The target is the MTTase N-terminal domain of ribosomal protein uS12 methylthiotransferase RimO from Crocosphaera subtropica.

Target sequence: PTISVSHLGCEKNRIDSEHMLGILAQQGYSIDANEELADYVIVNTCSFIQEAREESVRTLVELAEANKKIIISGCMAQHFQEQLLEELPEAVALVGTGDYQKIAEVIQRVET

Starting nanobody, numbered sequentially: QVQLVETGGGLVQPGGSLRLSCAASGFSISLYSMGWARQVPGKGLEWVSYINSHGTTDYQSSVKGRFTISRDNAKSTVYLQMNSLKPEDTAVYYCARFIVLPLLGDLYVEFYYWGQGTQVTVSS

This is the structural model for those sequences.
């Protein structure tokens, strides 16, 4: 499957997104910057400032409306946990800030 | 096709009551937070009330104690009972899907609507 990452706002988020993409590439997943072509979109969220939170939620809703399979990662995933899935049941998985190295396991689990 | 159809608006005198209904189709409302937002003339949209998938409700301070939200998942319908109406409640009321997340003692609220709304006018 083809995977894209949408990261929001900060340099640490970009670095973490690049690490996740590297892990997925080593596991043989196809990586595409074009979200329209991806089967899965990882949205690496930020919750430290209001504008980043609003952008994160808007991005998630737009992807859900586009019928993309969404994996939510980053600060909002770590902070809200199950509450986020309750409000966005279209998301298929969460990856907290301490679990980026497990991203391939998460996607493999969702695929089955 | 997702649809939200609002009904029950009208003209009412101050102190009166109205009950708004929102009929949903094309999706199951049972999974989502649902609610009402309103467009007051000359102002932007503001949220009024929501009810989450577990039945927990909240209200804007200006309507708390006067308005009651409820849902009937079997009928795919959301209701807003509006009592003790005031002229400042005059607005177009929209039924919406809500996303509500508590952030450090604050509340993050976004809502998305698809219908035409229903006009509520409160005047002598």

All structures and outcomes here are computed predictions, and none has been tested by experiment.

## Round 1: positions 97, 100, 103

The binder's first swaps are R to K at position 97, V to N at 100 and L to E at 103, all in CDR3. R97 bonds to target E87 and E90, V100's backbone bonds to E87, and L103 rests against target R53 and F80. The variant is predicted to bind far more weakly. No reliable pose emerges to show why.

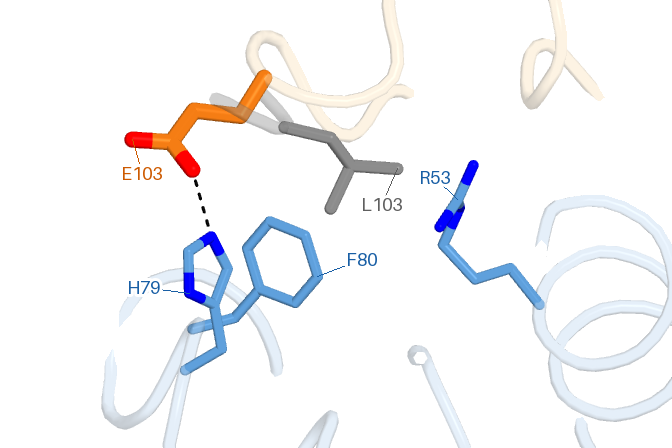
L to E at 103, old side chain gray and new orange, with target R53, H79 and F80 in blue. In every panel, a dashed line is a polar contact in that particular model; the text follows the consensus of the predictions, so the two can differ.

## Round 2: positions 97, 100, 108

Next come R to Y at position 97, V to Y at 100 and Y to F at 108, where tyrosine touches target V57. Together they are predicted to impair binding severely. The placement is uncertain, though losing R97's salt bridge to target E90 is a plausible cause.

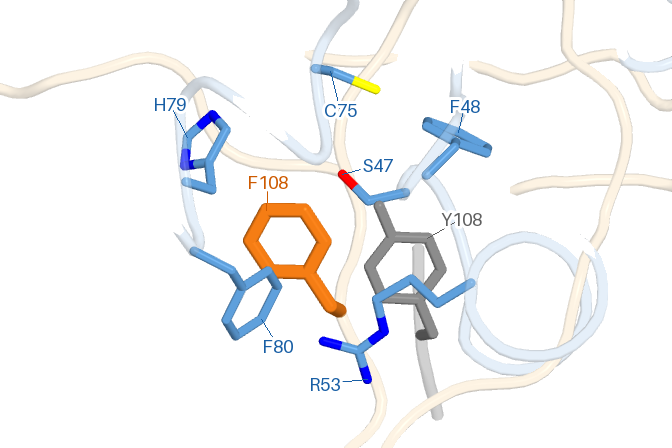
Y to F at 108, old binder overlaid on the new pose, near target F48, R53 and F80.

## Round 3: positions 53, 103, 112

The swaps are S to K at position 53, L to D at 103 and Y to F at 112. S53 has no steady partner, L103 meets target R53 and F80, and Y112 meets target V61. The set is predicted to improve binding and becomes the incumbent.

D103 forms a salt bridge with target R53 and a hydrogen bond with H79. Binder K53 reaches target E86, while F112 stays on V61. Giving the target's arginine an opposite charge probably helps, although no swap is isolated.

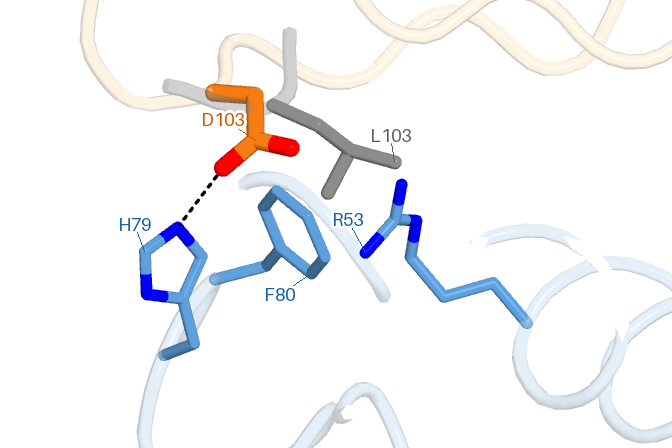
L to D at 103, with target R53, H79 and F80.

## Round 4: positions 33, 53, 102

S to T at position 33, K to I at 53 and P to K at 102 alter residues touching target E87, E86 and Q83, respectively. Much weaker binding is predicted. Without a dependable pose, the cause stays open.

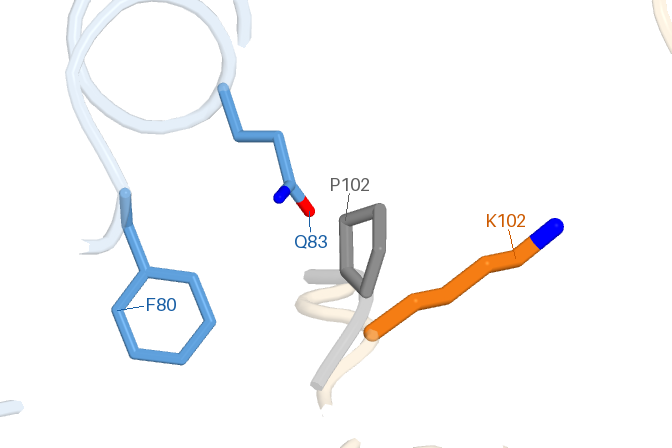
P to K at 102, with target F80 and Q83.

## Round 5: positions 97, 99, 112

R to M at position 97 accompanies I to L at 99, which touches target V57 and L88, and F to H at 112, on target V61. These are predicted to diminish binding. The pose shifts, M97 settles against target V57 and V61, and binder S33 loses target E87. Methionine cannot replace arginine's polar bonds, which may hold the binder in register.

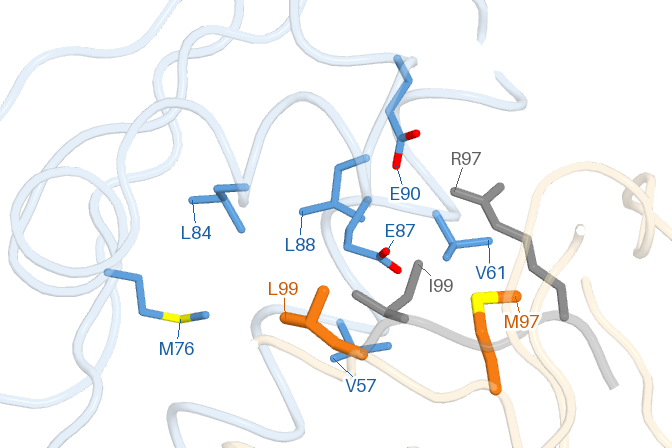
I to L at 99 and R to M at 97, with target V57, V61, E87 and E90.

## Round 6: positions 99, 102, 103

This round combines I to L at position 99, P to E at 102, beside target Q83, and D to L at 103, the partner of target R53 and H79. Predicted binding is about unchanged. L103 trades polar bonds for packing against target H79 and F80, and E102's backbone bonds to Q83. Unlike proline, glutamate has a backbone NH to donate, so a gain there may offset the lost salt bridge.

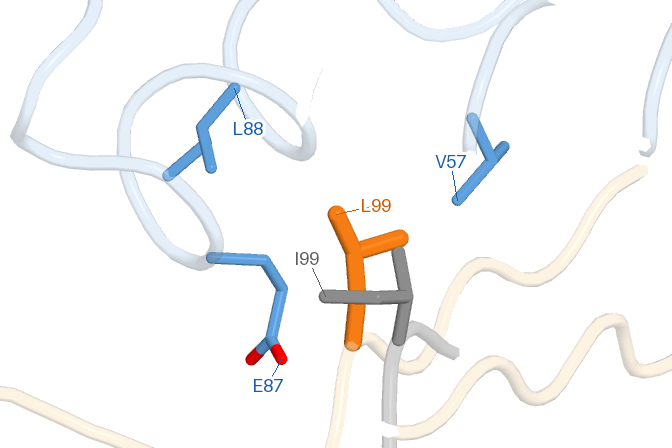
I to L at 99, with target V57, E87 and L88.

## Round 7: positions 100, 110, 113

The swaps are V to N at position 100, E to D at 110 and Y to A at 113. E110 lies against target V57, and Y113 grazes target E65. Binding is predicted to hold steady. N100 keeps the bond to target E87, which needs only its backbone and may explain the tolerance. D110 sits on target V61, near the like-charged E65.

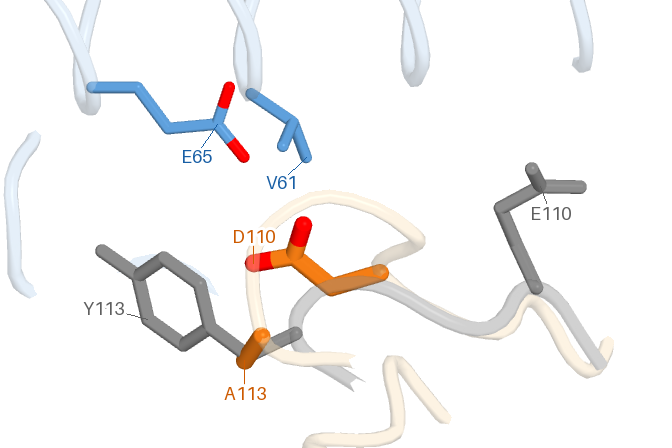
E to D at 110 and Y to A at 113, old binder overlaid on the new pose, with target V61 and E65.

## Round 8: positions 97, 102, 103

R to Y at position 97, P to Y at 102 and D to E at 103 change the partners of target E90, Q83 and R53. This design is predicted to bind far more weakly. It finds no convincing pose, and like the earlier variants lacking R97, it may miss that anchor.

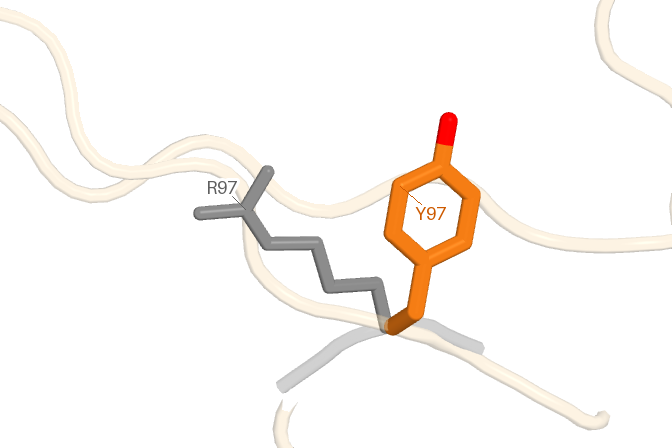
R to Y at 97, old binder overlaid on the new pose, with no target residue close enough to draw.

## Round 9: positions 99, 103, 112

I to L at position 99 and D to L at 103 return, with F to Y at 112, on target V61. The combination is predicted to impair binding. Y112 adds contact with target E65, but the salt bridge to target R53 disappears, as does R97's bond to target E87. Those losses probably outweigh the added packing.

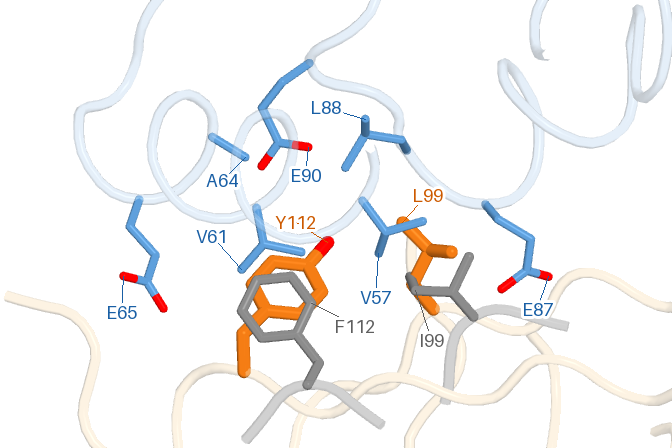
F to Y at 112 and I to L at 99, with target V57, V61, E65 and L88.

## Round 10: positions 31, 102, 110

L to R at position 31, which grazes target P89, joins P to E at 102 and E to R at 110, neighbors of target Q83 and V57. Little change in binding is predicted. E102's backbone again bonds to Q83, and R110 meets target V61 as F112 loses it, so gains and losses may cancel.

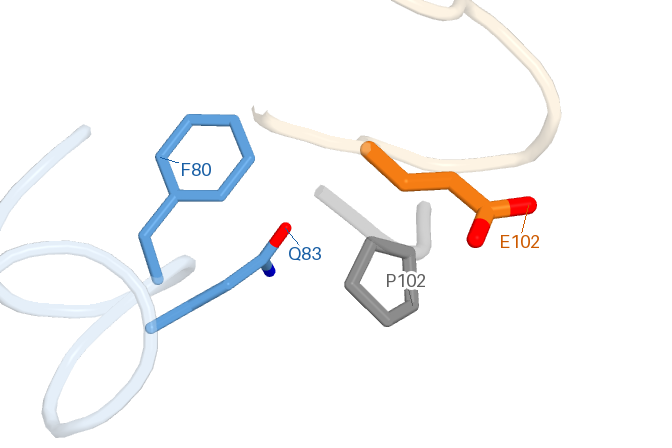
P to E at 102, with target F80 and Q83.

## Round 11: positions 31, 33, 99

The swaps are L to I at position 31, near target P89, S to T at 33, bonded to target E87, and I to L at 99, against target V57 and L88. The result is predicted to bind slightly more tightly and becomes the incumbent. T33 keeps the hydrogen bond, L99 makes lighter contact, and I31 fits more closely against P89, a possible source of the small gain.

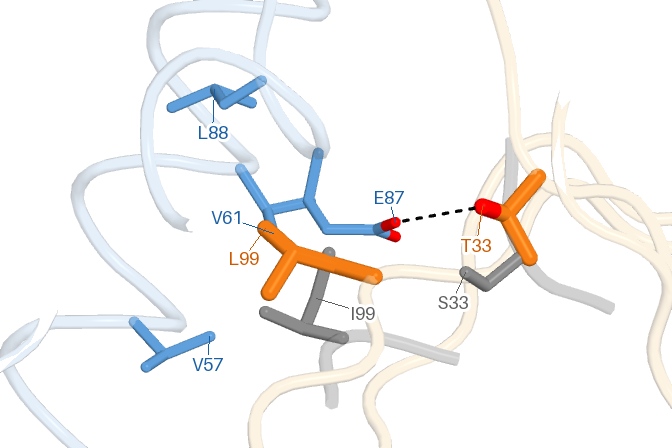
I to L at 99 and S to T at 33, with target V57, V61, E87 and L88.

## Round 12: positions 103, 110, 112

D to L at position 103, E to Y at 110 and F to Y at 112 replace partners of target R53, V57 and V61. They are predicted to diminish binding. Both tyrosines broaden their packing, but position 103 loses its salt bridge and R97 its bond to target E87. As in round 9, packing seems a poor substitute.

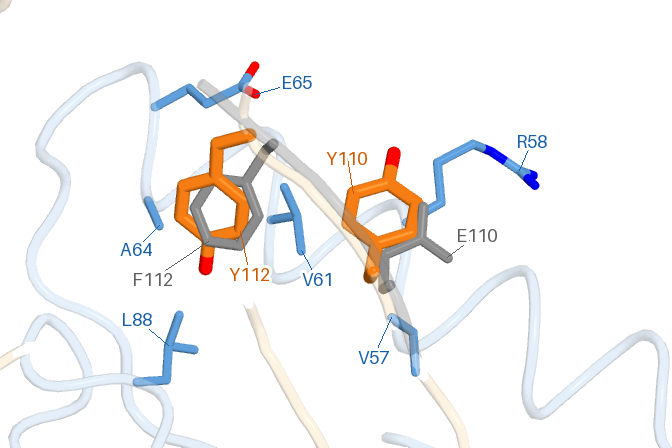
F to Y at 112 and E to Y at 110, with target V57, V61, A64 and E65.

## Round 13: positions 31, 33, 53

Here I to R at position 31, T to S at 33 and K to R at 53 vary the contacts with target P89, E87 and E86. Predicted binding stays level. Binder R31 bonds to P89's backbone, and binder R53 forms a salt bridge with E86. The cost of ordering and desolvating long side chains may absorb the benefit.

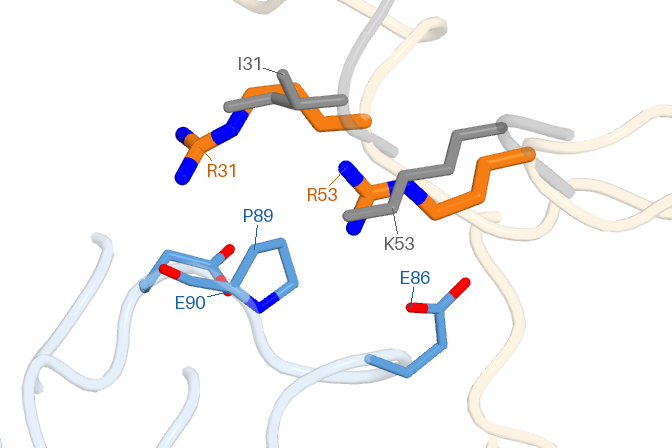
I to R at 31 and K to R at 53, with target E86, P89 and E90.

## Round 14: positions 31, 103, 110

I to R at position 31, D to L at 103 and E to L at 110 affect residues facing target P89, R53 and V57. The variant is predicted to bind more weakly. R31 again bonds to P89 and L110 lies against target E54 and V57, but L103 cannot pair with R53's charge, a likely contributor.

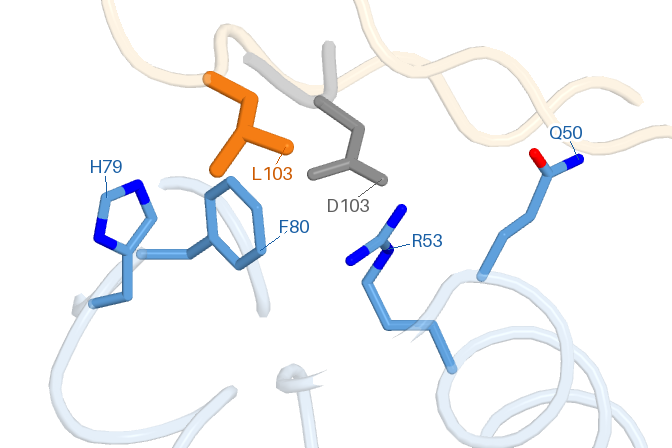
D to L at 103, with target Q50, R53, H79 and F80.

## Round 15: positions 57, 106

T to S at position 57 and D to H at 106 change binder residues with no steady target contact. They are predicted to leave binding much the same. S57 remains unengaged and H106 only brushes target Q50, apparently too lightly to matter.

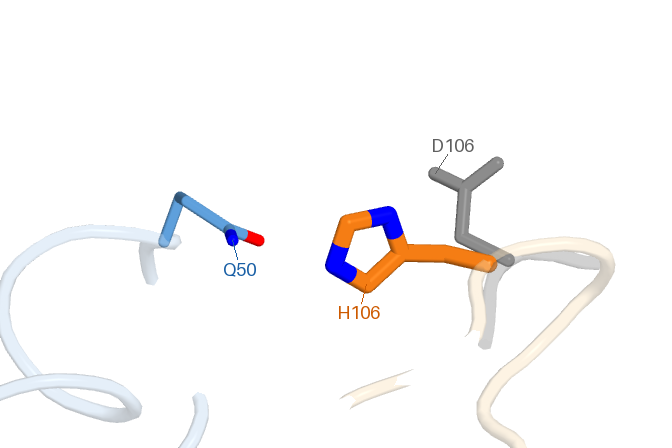
D to H at 106, with target Q50.

## Round 16: positions 102, 106

P to D at position 102, against target Q83, is paired with D to H at 106. The pair is predicted to boost binding and is carried forward. D102's backbone bonds to Q83, and H106 now hydrogen-bonds to target Q50. Since round 15 shows no gain with H106, replacing proline may let the loop seat the histidine.

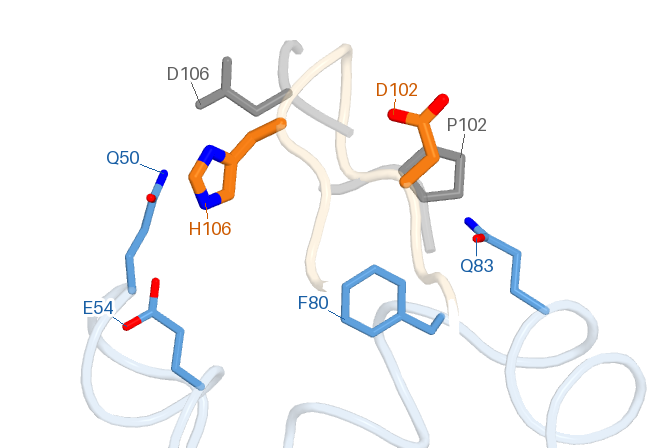
P to D at 102 and D to H at 106, with target Q50, E54, F80 and Q83.

## Round 17: positions 54, 99, 108

The swaps are H to N at position 54, L to D at 99 and Y to S at 108. H54 grazes target E86, L99 touches target V61 and L88, and Y108 covers target R53, E54 and F80. A steep loss of binding is predicted, with no trustworthy pose. Placing a charge on a nonpolar patch and removing an aromatic ring could both be costly.

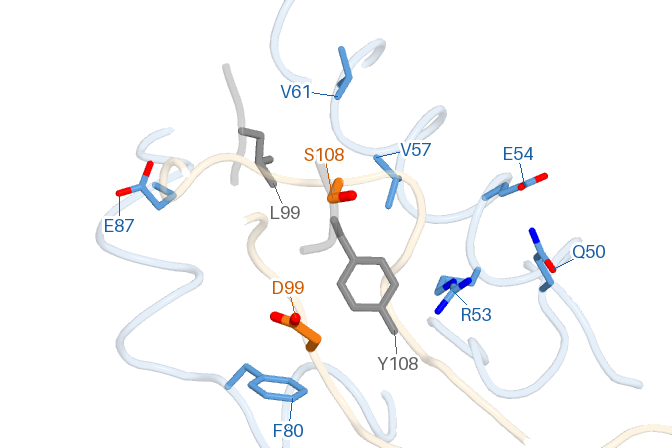
Y to S at 108 and L to D at 99, with target R53, E54, V61 and F80.

## Round 18: positions 102, 111

D to K at position 102, bonded to target Q83, comes with F to I at 111, which skims target V61 and E65. The swaps are predicted to impair binding. K102 keeps the backbone bond, but I111 disengages and D103 loses its salt bridge. The neighboring positive charge may disturb that pairing, though either swap could be responsible.

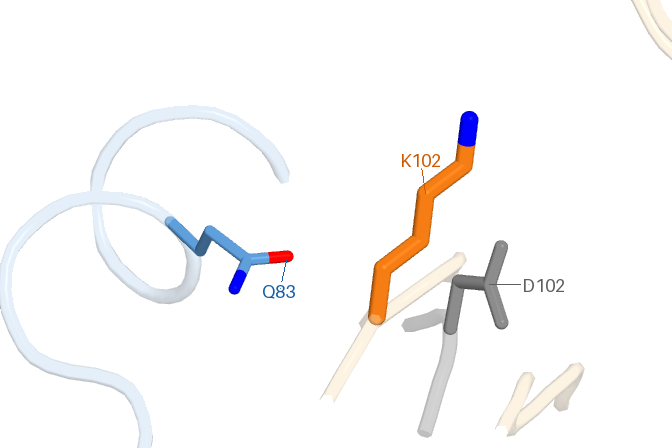
D to K at 102, with target Q83.

## What the target favors

The best design is the incumbent from round 16, which combines the swaps of rounds 3, 11 and 16. It is predicted to bind far more tightly than the start, with moderate confidence in the modelled interface.

Final sequence: QVQLVETGGGLVQPGGSLRLSCAASGFSISIYTMGWARQVPGKGLEWVSYINKHGTTDYQSSVKGRFTISRDNAKSTVYLQMNSLKPEDTAVYYCARFLVLDDLGHLYVEFFYWGQGTQVTVSS

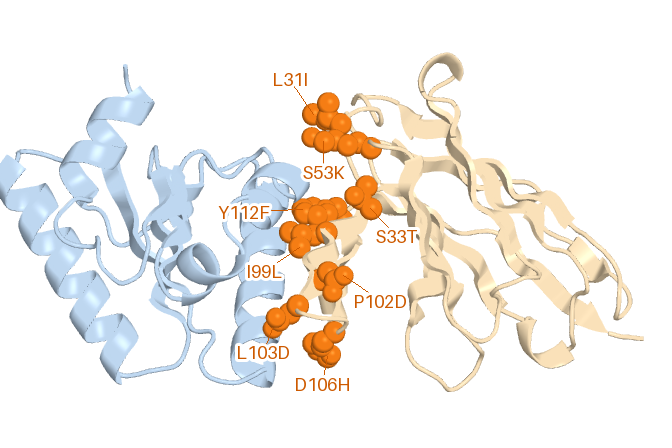
The final complex, target pale blue and binder pale orange, with side chains changed from the start as orange spheres.

The predictions favor a CDR3 that pairs charges on either side of a nonpolar patch. Arginine at 97 holds target E90 and the E87 backbone, supported by serine or threonine at 33 and the backbone of 100, both bonded to E87. Aspartate at 103 engages target R53 and H79.

The patch suits aliphatic residues at 99 and 101, against target V61, L88, F80 and L84, and aromatic rings at 108 and 112, over target F80 and V61. Aspartate at 102 together with histidine at 106 adds bonds to target Q83 and Q50. Binder positions 31 and 110 appear more permissive.

Although the swaps come in groups, the predictions argue against replacing R97, putting lysine at 102, or combining a charge at 99 with loss of the ring at 108. Returning to leucine at 103 never accompanies a predicted gain, so the salt bridge to target R53 appears worth keeping.